Engineer: Which two sequences do we start from?

Analyst: The target is a lipoyl-binding domain-containing protein from Alkalihalophilus, and the binder is a 94-residue minibinder.

Target sequence: MRMVREISSPCNGYIKNILVNRDDYVYEWQVLMMVQNETGESIPIHLSSSGYIDSLKVNIDKYIEKDTLIGHLVEDTLPCGSD

Starting binder sequence: SEDERLAREVISRVIKSPKEREALINFFKSDPEARSMLVDYVREAPNMSKKGLGSESFQEKIMILAKAKGVDDTLIAKFLNNLLKFLREKFFHQ

Computed backbone of the complex, before any changes:
Amino acid sequence: MRMVREISSPCNGYIKNILVNRDDYVYEWQVLMMVQNETGESIPIHLSSSGYIDSLKVNIDKYIEKDTLIGHLVEDTLPCGSD
Amino acid sequence: SEDERLAREVISRVIKSPKEREALINFFKSDPEARSMLVDYVREAPNMSKKGLGSESFQEKIMILAKAKGVDDTLIAKFLNNLLKFLREKFFHQ
Repeated sequence: MRMVREISSPCNGYIKNILVNRDDYVYEWQVLMMVQNETGESIPIHLSSSGYIDSLKVNIDKYIEKDTLIGHLVEDTLPCGSD
Repeated sequence: SEDERLAREVISRVIKSPKEREALINFFKSDPEARSMLVDYVREAPNMSKKGLGSESFQEKIMILAKAKGVDDTLIAKFLNNLLKFLREKFFHQ
């Protein structure tokens, strides 16, 4: 079974760069996008999961709020654990 | 040096813009710690798992060193993304 993860913004700001496309394989902690926050600092968007980008719902220069949904990732691994 | 040559070859494989290549080549030439980290990572890649290539520690440290030298943060993130893709394709065929 594959999990679908939401990709969301860690802060308020504008999308500065989009570094991945739909259907790309991405690694844990790989930078997916850069957001420029309200103080002008570039903040990376990344996830602790690897897998394939299922969707991206934003464009460069779009203003987004913290926790705004910006896309989905389909994980390529099951959750780690004894089970 | 051999490390400088390897770093240059890797950059040329993963970044196509001549301007961007030169910026990265100069960064790794000017920062022996970053250069050593890159070379070690590339040399260790065949012994890692497919998921092991996604090391948070390596990526975070390179980003910090690049920022300290004034390298554009988007460029270094692009380099790291392309490097991961290149190594995965080269050693794991996926």

Engineer: Where on the target does the binder sit, and how far can the results be trusted?

Analyst: The site combines strand residues (K16, N17, M34, G40, E41, S42, P44) with loop residues (L19, Y27 to V31, H46). It offers greasy patches, aromatic rings and a few charges. The binder meets it mainly with helices 4 and 5. The structures are predicted, and every verdict on binding is computed from how a prediction model scores the interface; nothing here is measured.

Engineer: Trial 1 is A77R. What does this helix 5 substitution do?

Analyst: It is predicted to weaken binding, so the parent sequence stays. A77 rests against the target's V31. With arginine the model finds no reliable placement, so there are no new contacts to read. A long, charged side chain probably suits this greasy spot poorly.

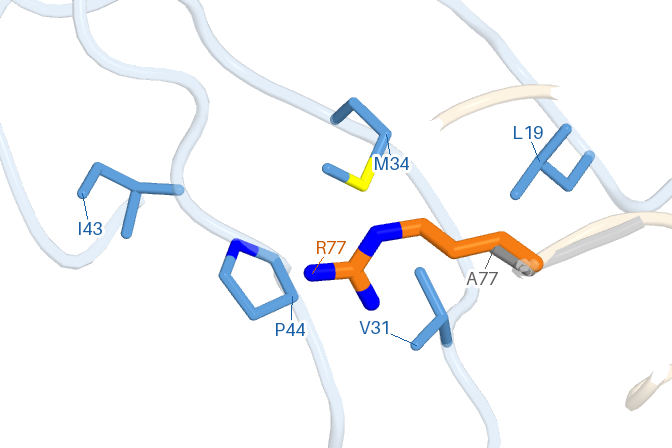
A77R near the target's L19, V31, M34, I43 and P44, laid onto the earlier pose; the old side chain is gray, the new one orange and the target blue. In every panel, a dashed line is a polar contact in that particular model; the description keeps to bonds found in a majority of the models.

Engineer: Trial 2 joins K51E in a loop with L84I on helix 5. How does the pair fare?

Analyst: Predicted affinity is lower, and the parent sequence is kept. K51 forms a salt bridge with the target's E28, while L84 packs against Y27 and Q30. The variant has no dependable pose. K51E would set two negative charges facing each other, a likely problem, but the pair can't be separated.

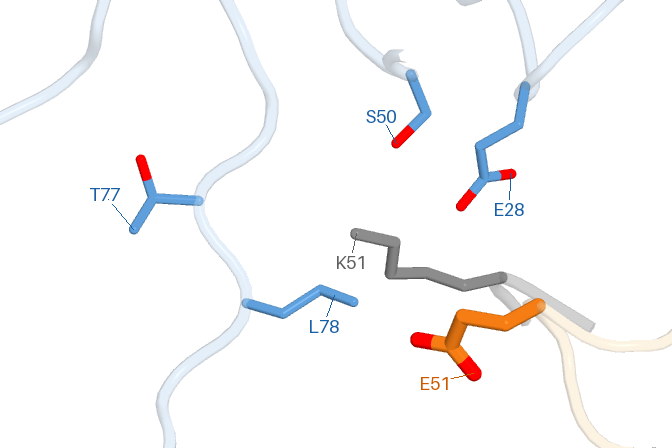
K51E beside the target's E28, S50, T77 and L78.

Engineer: Trial 3 is G54A/E56R/T74N, touching a loop, helix 4 and helix 5. What is the effect?

Analyst: The set is computed to be unfavorable and is dropped. In the parent sequence, G54 only grazes the Y27 to W29 loop, E56 packs on W29, and T74 packs on N17 and hydrogen-bonds to it. No trustworthy pose emerges for the variant, so the contacts can't show which substitution is to blame.

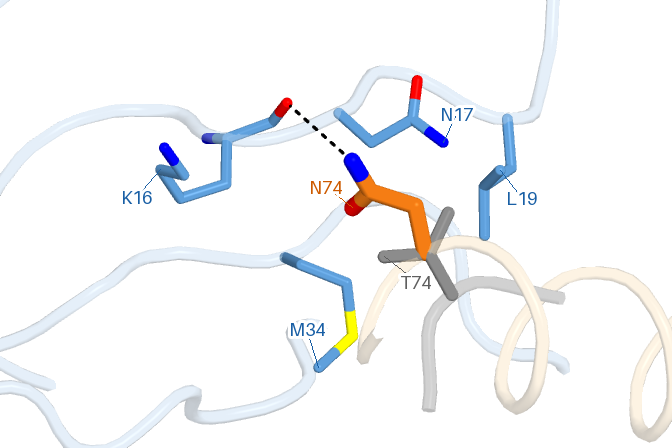
T74N near the target's K16, N17, L19 and M34.

Engineer: Trial 4 is E56K on helix 4 with K78R on helix 5. Does the pair help or hurt?

Analyst: It is predicted to strengthen binding, and both substitutions enter the parent sequence. K56 still packs on the target's W29, and residue 78 has no steady contact before or after. K51 gives up its salt bridge with E28 and hydrogen-bonds to the backbone of D76 instead. A positive charge may suit the electron-rich ring of W29 better than a negative one, though trial 3's arginine shows that charge alone guarantees nothing.

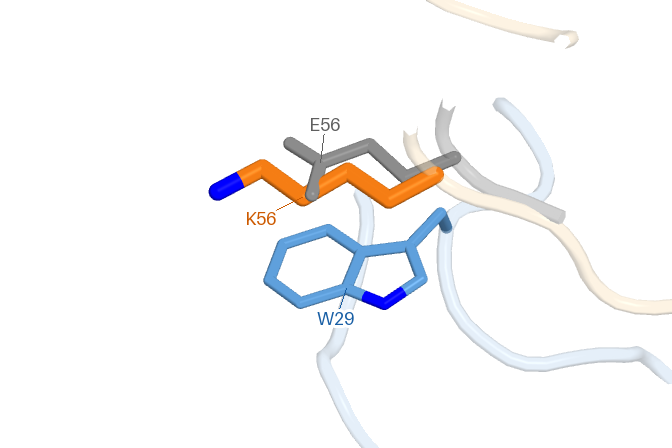
E56K beside the target's W29.

Engineer: Trial 5 is K51R/A77E. K51 now pairs with D76, and A77 still packs on V31. What happens?

Analyst: Predicted affinity is much lower, so neither is kept. The model can't place this variant with confidence. Arginine preserves the positive charge at 51, so the likelier suspect is the glutamate, which brings charge to the greasy surface around V31. That remains a guess, because the two arrive together.

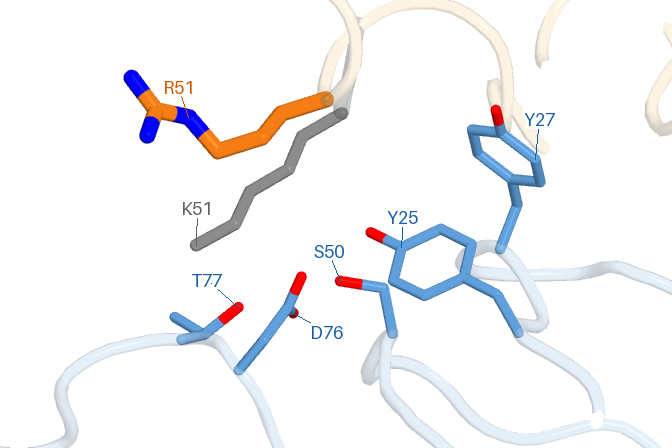
K51R near the target's Y25, Y27, S50, D76 and T77, laid onto the earlier pose.

Engineer: Trial 6 combines K50P in the loop, Q59N on helix 4 and L84Y on helix 5. What is the result?

Analyst: The trio is predicted to destabilize the complex, and the parent sequence stands. N59 gains a hydrogen bond to the backbone of W29. Against that, P50 loses K50's packing on Y25, Y84 makes no steady contact where L84 covered Y27 and Q30, and K51 loses its bond to D76. The losses seem to outweigh the gain.

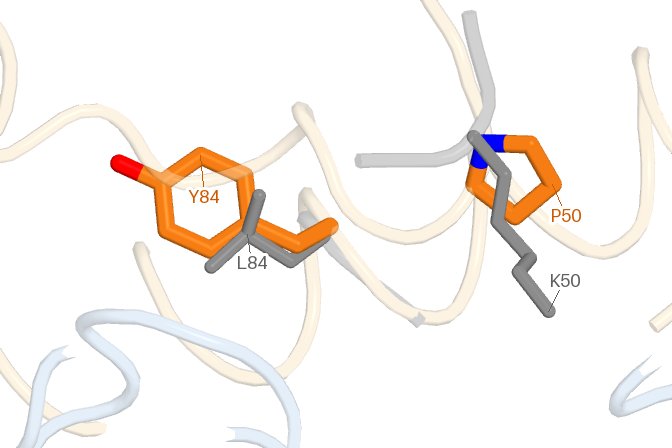
K50P and L84Y, with no target residue close enough to be drawn.

Engineer: Trial 7 is G54M in the loop plus Q94A at the chain's end. Does the larger side chain pay off?

Analyst: No, predicted affinity is lower, and both are discarded. M54 does pack on the target's W29, which G54 doesn't, while residue 94 touches nothing either way. K51 also loses its hydrogen bond to D76. Perhaps the bulkier methionine disturbs the loop that K51 shares, so one new contact comes at the cost of another.

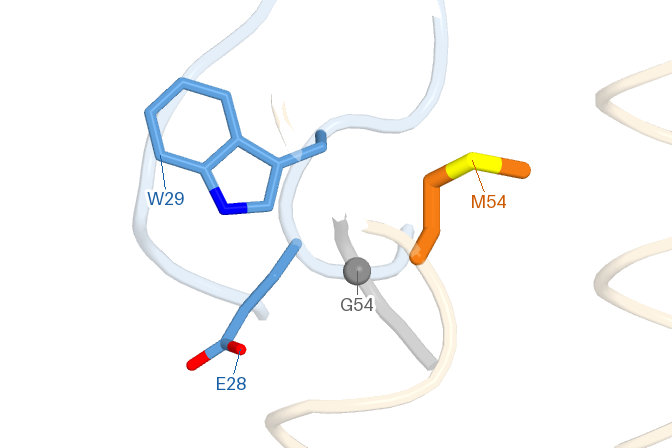
G54M beside the target's E28 and W29.

Engineer: Trial 8 is K51H/L53F/K56F, two loop positions and one on helix 4. How do the aromatics do?

Analyst: Together they are computed to be unfavorable, and the parent sequence remains. F56 packs on both W29 and H46, more than K56 reaches. Yet H51 loses the charge pairing with D76 and merely grazes E28, F53 loses L53's packing on Y27, and L84 drops Q30. Added aromatic surface at 56 doesn't appear to make up for those losses.

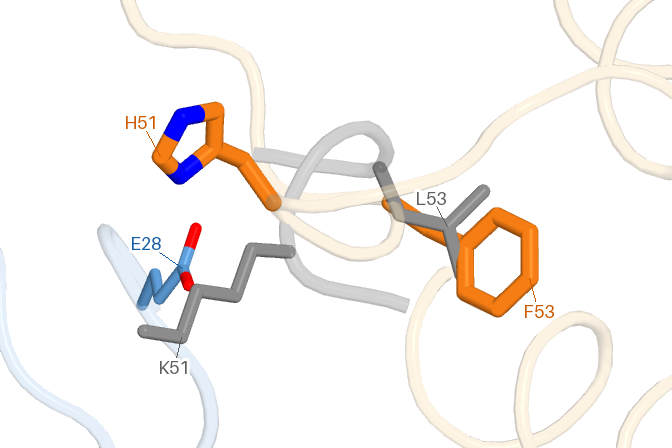
K51H and L53F near the target's E28.

Engineer: Trial 9 places Q59N, M63F and K67E along helix 4. What does the model say?

Analyst: The trio is predicted to boost binding, and all three are carried forward. The pose shifts. N59 hydrogen-bonds to H46 and to the backbone of W29, F63 packs on V31, M34 and P44, and E67 bonds to the backbone of S42. E60 also gains contact with H46, while L53 loses Y27 and R88 loses Y25. F63's greasy ring suits its nonpolar neighbors, but the credit belongs to the group.

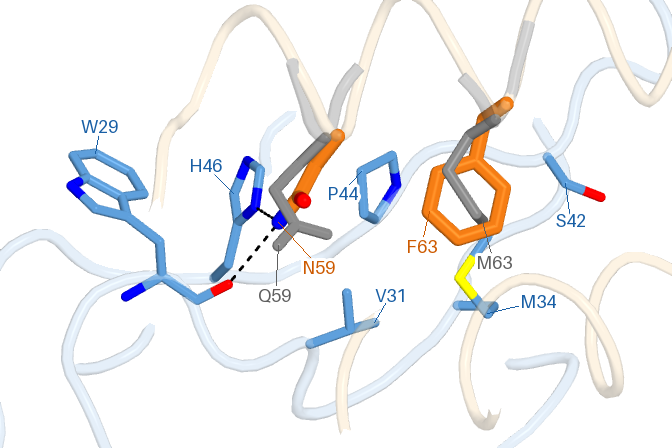
Q59N and M63F among the target's W29, V31, M34, S42, P44 and H46.

Engineer: Trial 10 is E60P/F63H/D73A. E60 now bonds to H46, F63 fills the greasy patch, and D73 has a salt bridge with K16 and a hydrogen bond to S42. What follows?

Analyst: A large predicted loss of affinity, so all three are rejected. The pose can't be trusted, so no single culprit emerges. Still, proline tends to break helices, histidine is more polar than phenylalanine, and alanine can replace neither of D73's polar contacts.

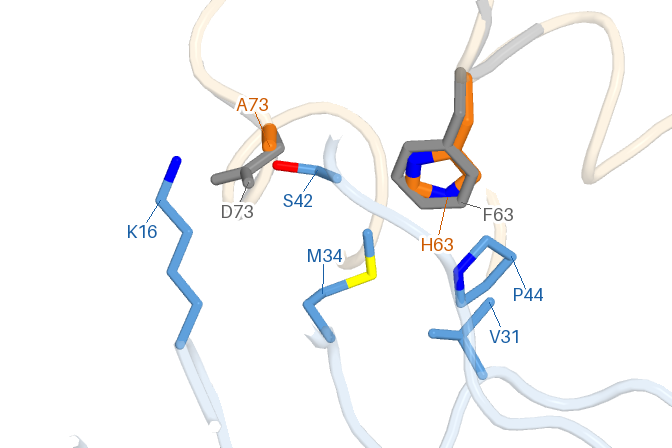
F63H and D73A near the target's K16, V31, M34, S42 and P44, laid onto the earlier pose.

Engineer: Trial 11 is Y41H on helix 3 and D73S on helix 5. What changes?

Analyst: The pair is predicted to stabilize the complex, and both substitutions join the parent sequence. Residue 41 has no steady target contact before or after. S73 gives up the salt bridge with K16 but keeps hydrogen bonds to K16 and S42, and A77 now packs on M34 as well. A small polar side chain seems to suffice at 73, though the trial doesn't isolate it.

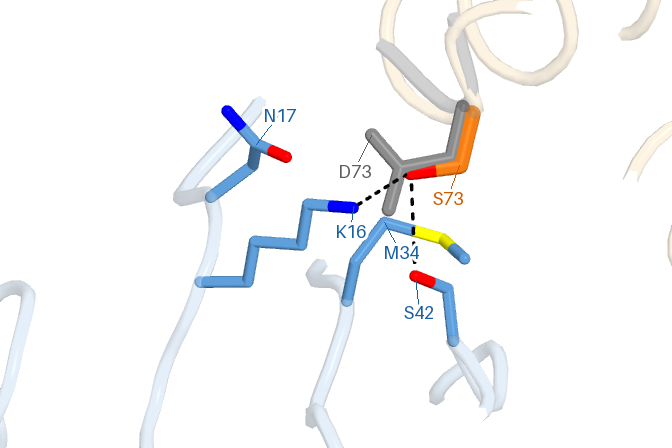
D73S near the target's K16, N17, M34 and S42.

Engineer: Trial 12 is N59Q/A77W/N81H. Before it, N81 packs on Q30 and V31 and hydrogen-bonds to V31's backbone. How does the trio score?

Analyst: Far lower in predicted affinity, and nothing is kept. W77 reaches V31, M34 and P44, but the pose shifts. Q59 loses H46, H81 trades Q30 and V31 for L19, E60 loses H46, and F63 loses V31. The bulk of tryptophan may push the helices out of register, although all three substitutions could contribute.

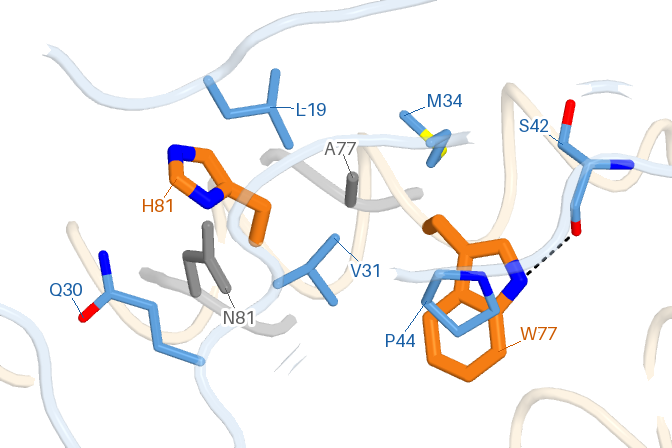
A77W and N81H among the target's L19, Q30, V31, M34, S42 and P44.

Engineer: Trial 13 is E60D/E67Q/T74S, three conservative swaps. Are they tolerated?

Analyst: They are predicted to diminish binding, and the parent sequence holds. Q67 does gain a hydrogen bond to S42's backbone. However, D60 hardly reaches H46, S74 loses its hold on N17, N59 lets go of H46, and S73 no longer bonds to K16. Shorter side chains at 60 and 74 probably give up reach.

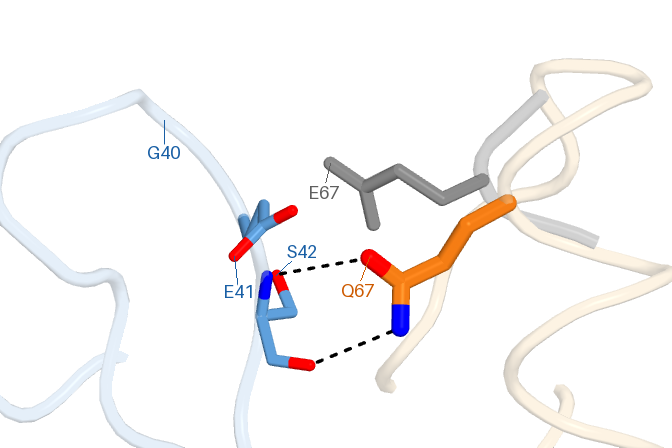
E67Q near the target's G40, E41 and S42.

Engineer: Trial 14 is L84H/K85L, neighbors on helix 5. L84 packs on Y27 and Q30, and K85 on Y27. What is the verdict?

Analyst: Strongly unfavorable by computation, so both are refused. H84 keeps Y27 but loses Q30, L85 still packs on Y27, and N59 loses H46. Those local changes look modest beside so large a drop, and the contacts don't fully explain it.

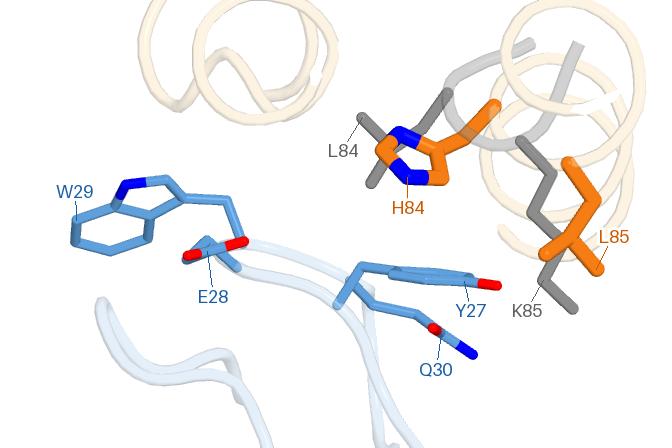
L84H and K85L near the target's Y27, E28, W29 and Q30.

Engineer: Trial 15 tests E60D alone. What does one shorter acid do?

Analyst: By itself it is predicted to weaken binding, so E60 stays. D60 keeps the charge but barely meets H46, N59 loses H46 too, and A77 loses M34. With charge unchanged, length is the likely reason: aspartate is one carbon shorter.

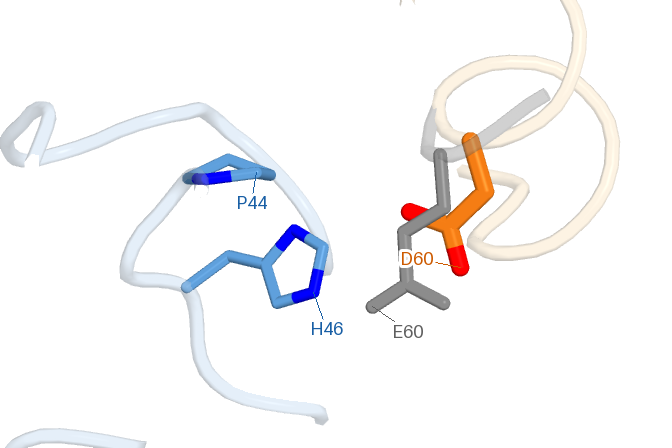
E60D near the target's P44 and H46.

Engineer: Trial 16 is E60I/F63K/E67K, all on helix 4. How does it come out?

Analyst: Predicted affinity is much lower, and the parent sequence is unchanged. The model offers no dependable pose. E60I can't keep the hydrogen bond to H46, and F63K puts a charge where a ring packs on V31, M34 and P44. Either is a plausible cause, but neither is isolated.

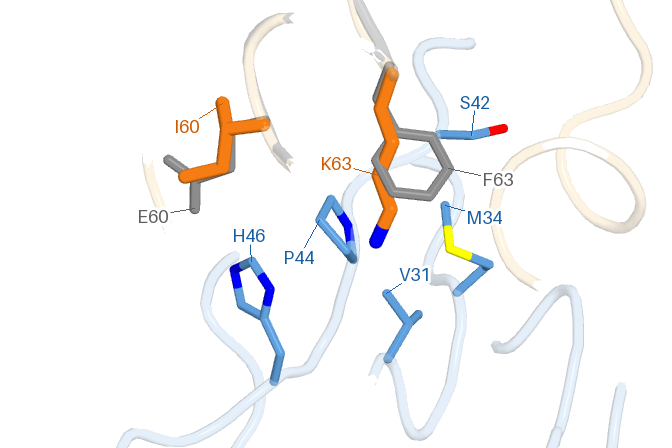
F63K and E60I near the target's V31, M34, S42, P44 and H46, laid onto the earlier pose.

Engineer: Trial 17 is L84E/R88D, which puts two acids on helix 5 beside Y27. What does that do?

Analyst: It is predicted to destabilize the complex severely, and both are turned down. D88 gains a hydrogen bond to Y27, but E84 loses Q30, and N59 and E60 lose their bonds to H46. Acids in place of a greasy and a basic side chain seem a poor match for this aromatic spot.

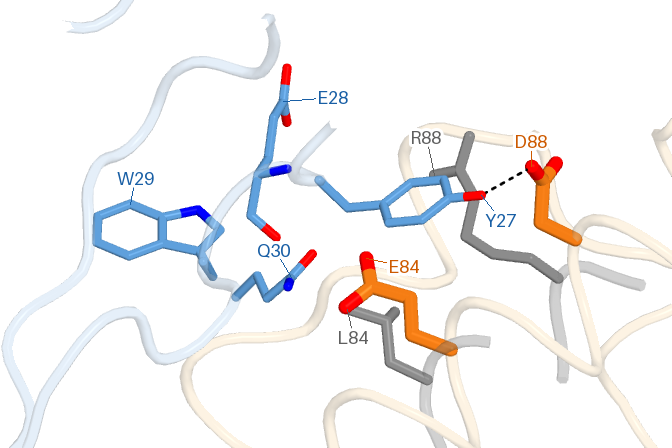
L84E and R88D near the target's Y27, E28, W29 and Q30.

Engineer: Trial 18 is E67N/N81L/K85Y. What is the effect?

Analyst: Binding is predicted to be far weaker, and none is adopted. No firm pose results, so the contacts can't assign blame. One plausible factor is N81L, since leucine's side chain can't form the hydrogen bond that N81 makes to V31's backbone.

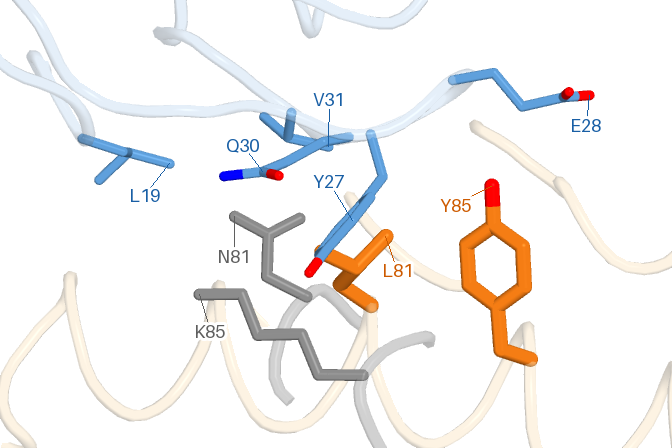
N81L and K85Y near the target's L19, Y27, E28, Q30 and V31.

Engineer: Trial 19 is T74V on its own. T74 packs on N17 and hydrogen-bonds to it. What does valine do?

Analyst: Alone, it is computed to be favorable, and it enters the parent sequence. V74 loses the hydrogen bond but still packs on N17; A77 gains L19, and K51 loses E28. Valine is close to threonine in size but greasier, so nonpolar packing may count for more here than the lost bond.

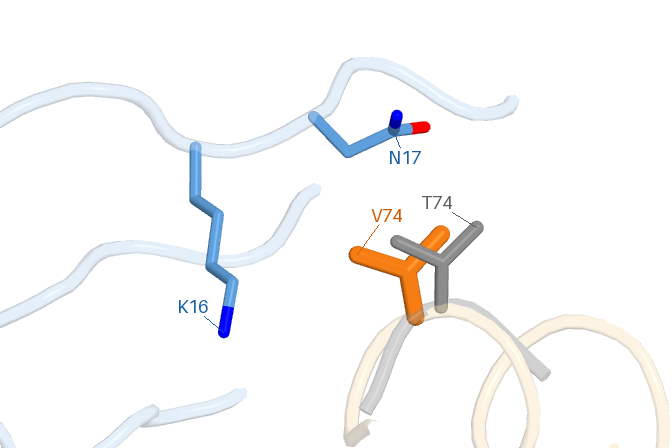
T74V near the target's K16 and N17.

Engineer: Which sequence is the overall best, and what does it carry?

Analyst: It is the parent sequence after trial 19, with Y41H, E56K, Q59N, M63F, K67E, D73S, T74V and K78R. Its predicted affinity is far higher than the starting design's.

Final binder sequence: SEDERLAREVISRVIKSPKEREALINFFKSDPEARSMLVDHVREAPNMSKKGLGSKSFNEKIFILAEAKGVDSVLIARFLNNLLKFLREKFFHQ

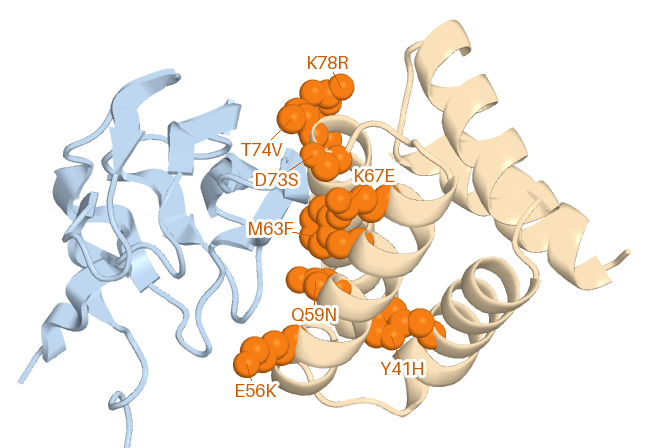
The whole final complex, with the target pale blue, the binder pale orange and the side chains that differ from the start as orange spheres.

Engineer: What does this target want from a binder?

Analyst: The predictions favor a greasy center with polar contacts around it. At 63, an aromatic ring packs on V31, M34 and P44; the variants with histidine or lysine there score far worse, though always in company. At 77, they favor a small residue: arginine fails alone, and glutamate and tryptophan fail in combinations.

Around that center, E60 needs its full length to reach H46, as E60D alone shows. N59 supports it by holding H46 and W29's backbone. N81 bonds to V31's backbone, and S73 holds K16 and S42 with a small polar group. Position 74 favors compact, greasy valine against N17. At 67, glutamate packs on E41, an unexpected pairing of like charges, yet no replacement tried there comes out ahead.

Over Y27, W29 and Q30, the predictions favor L84, K85, R88 and K56. Every replacement tried at 84, 85 or 88 sits in a losing combination, so that advice is less certain. The things to avoid are charge or bulk at 77, shortening at 60, and trading a well-placed contact for a larger side chain that merely touches more.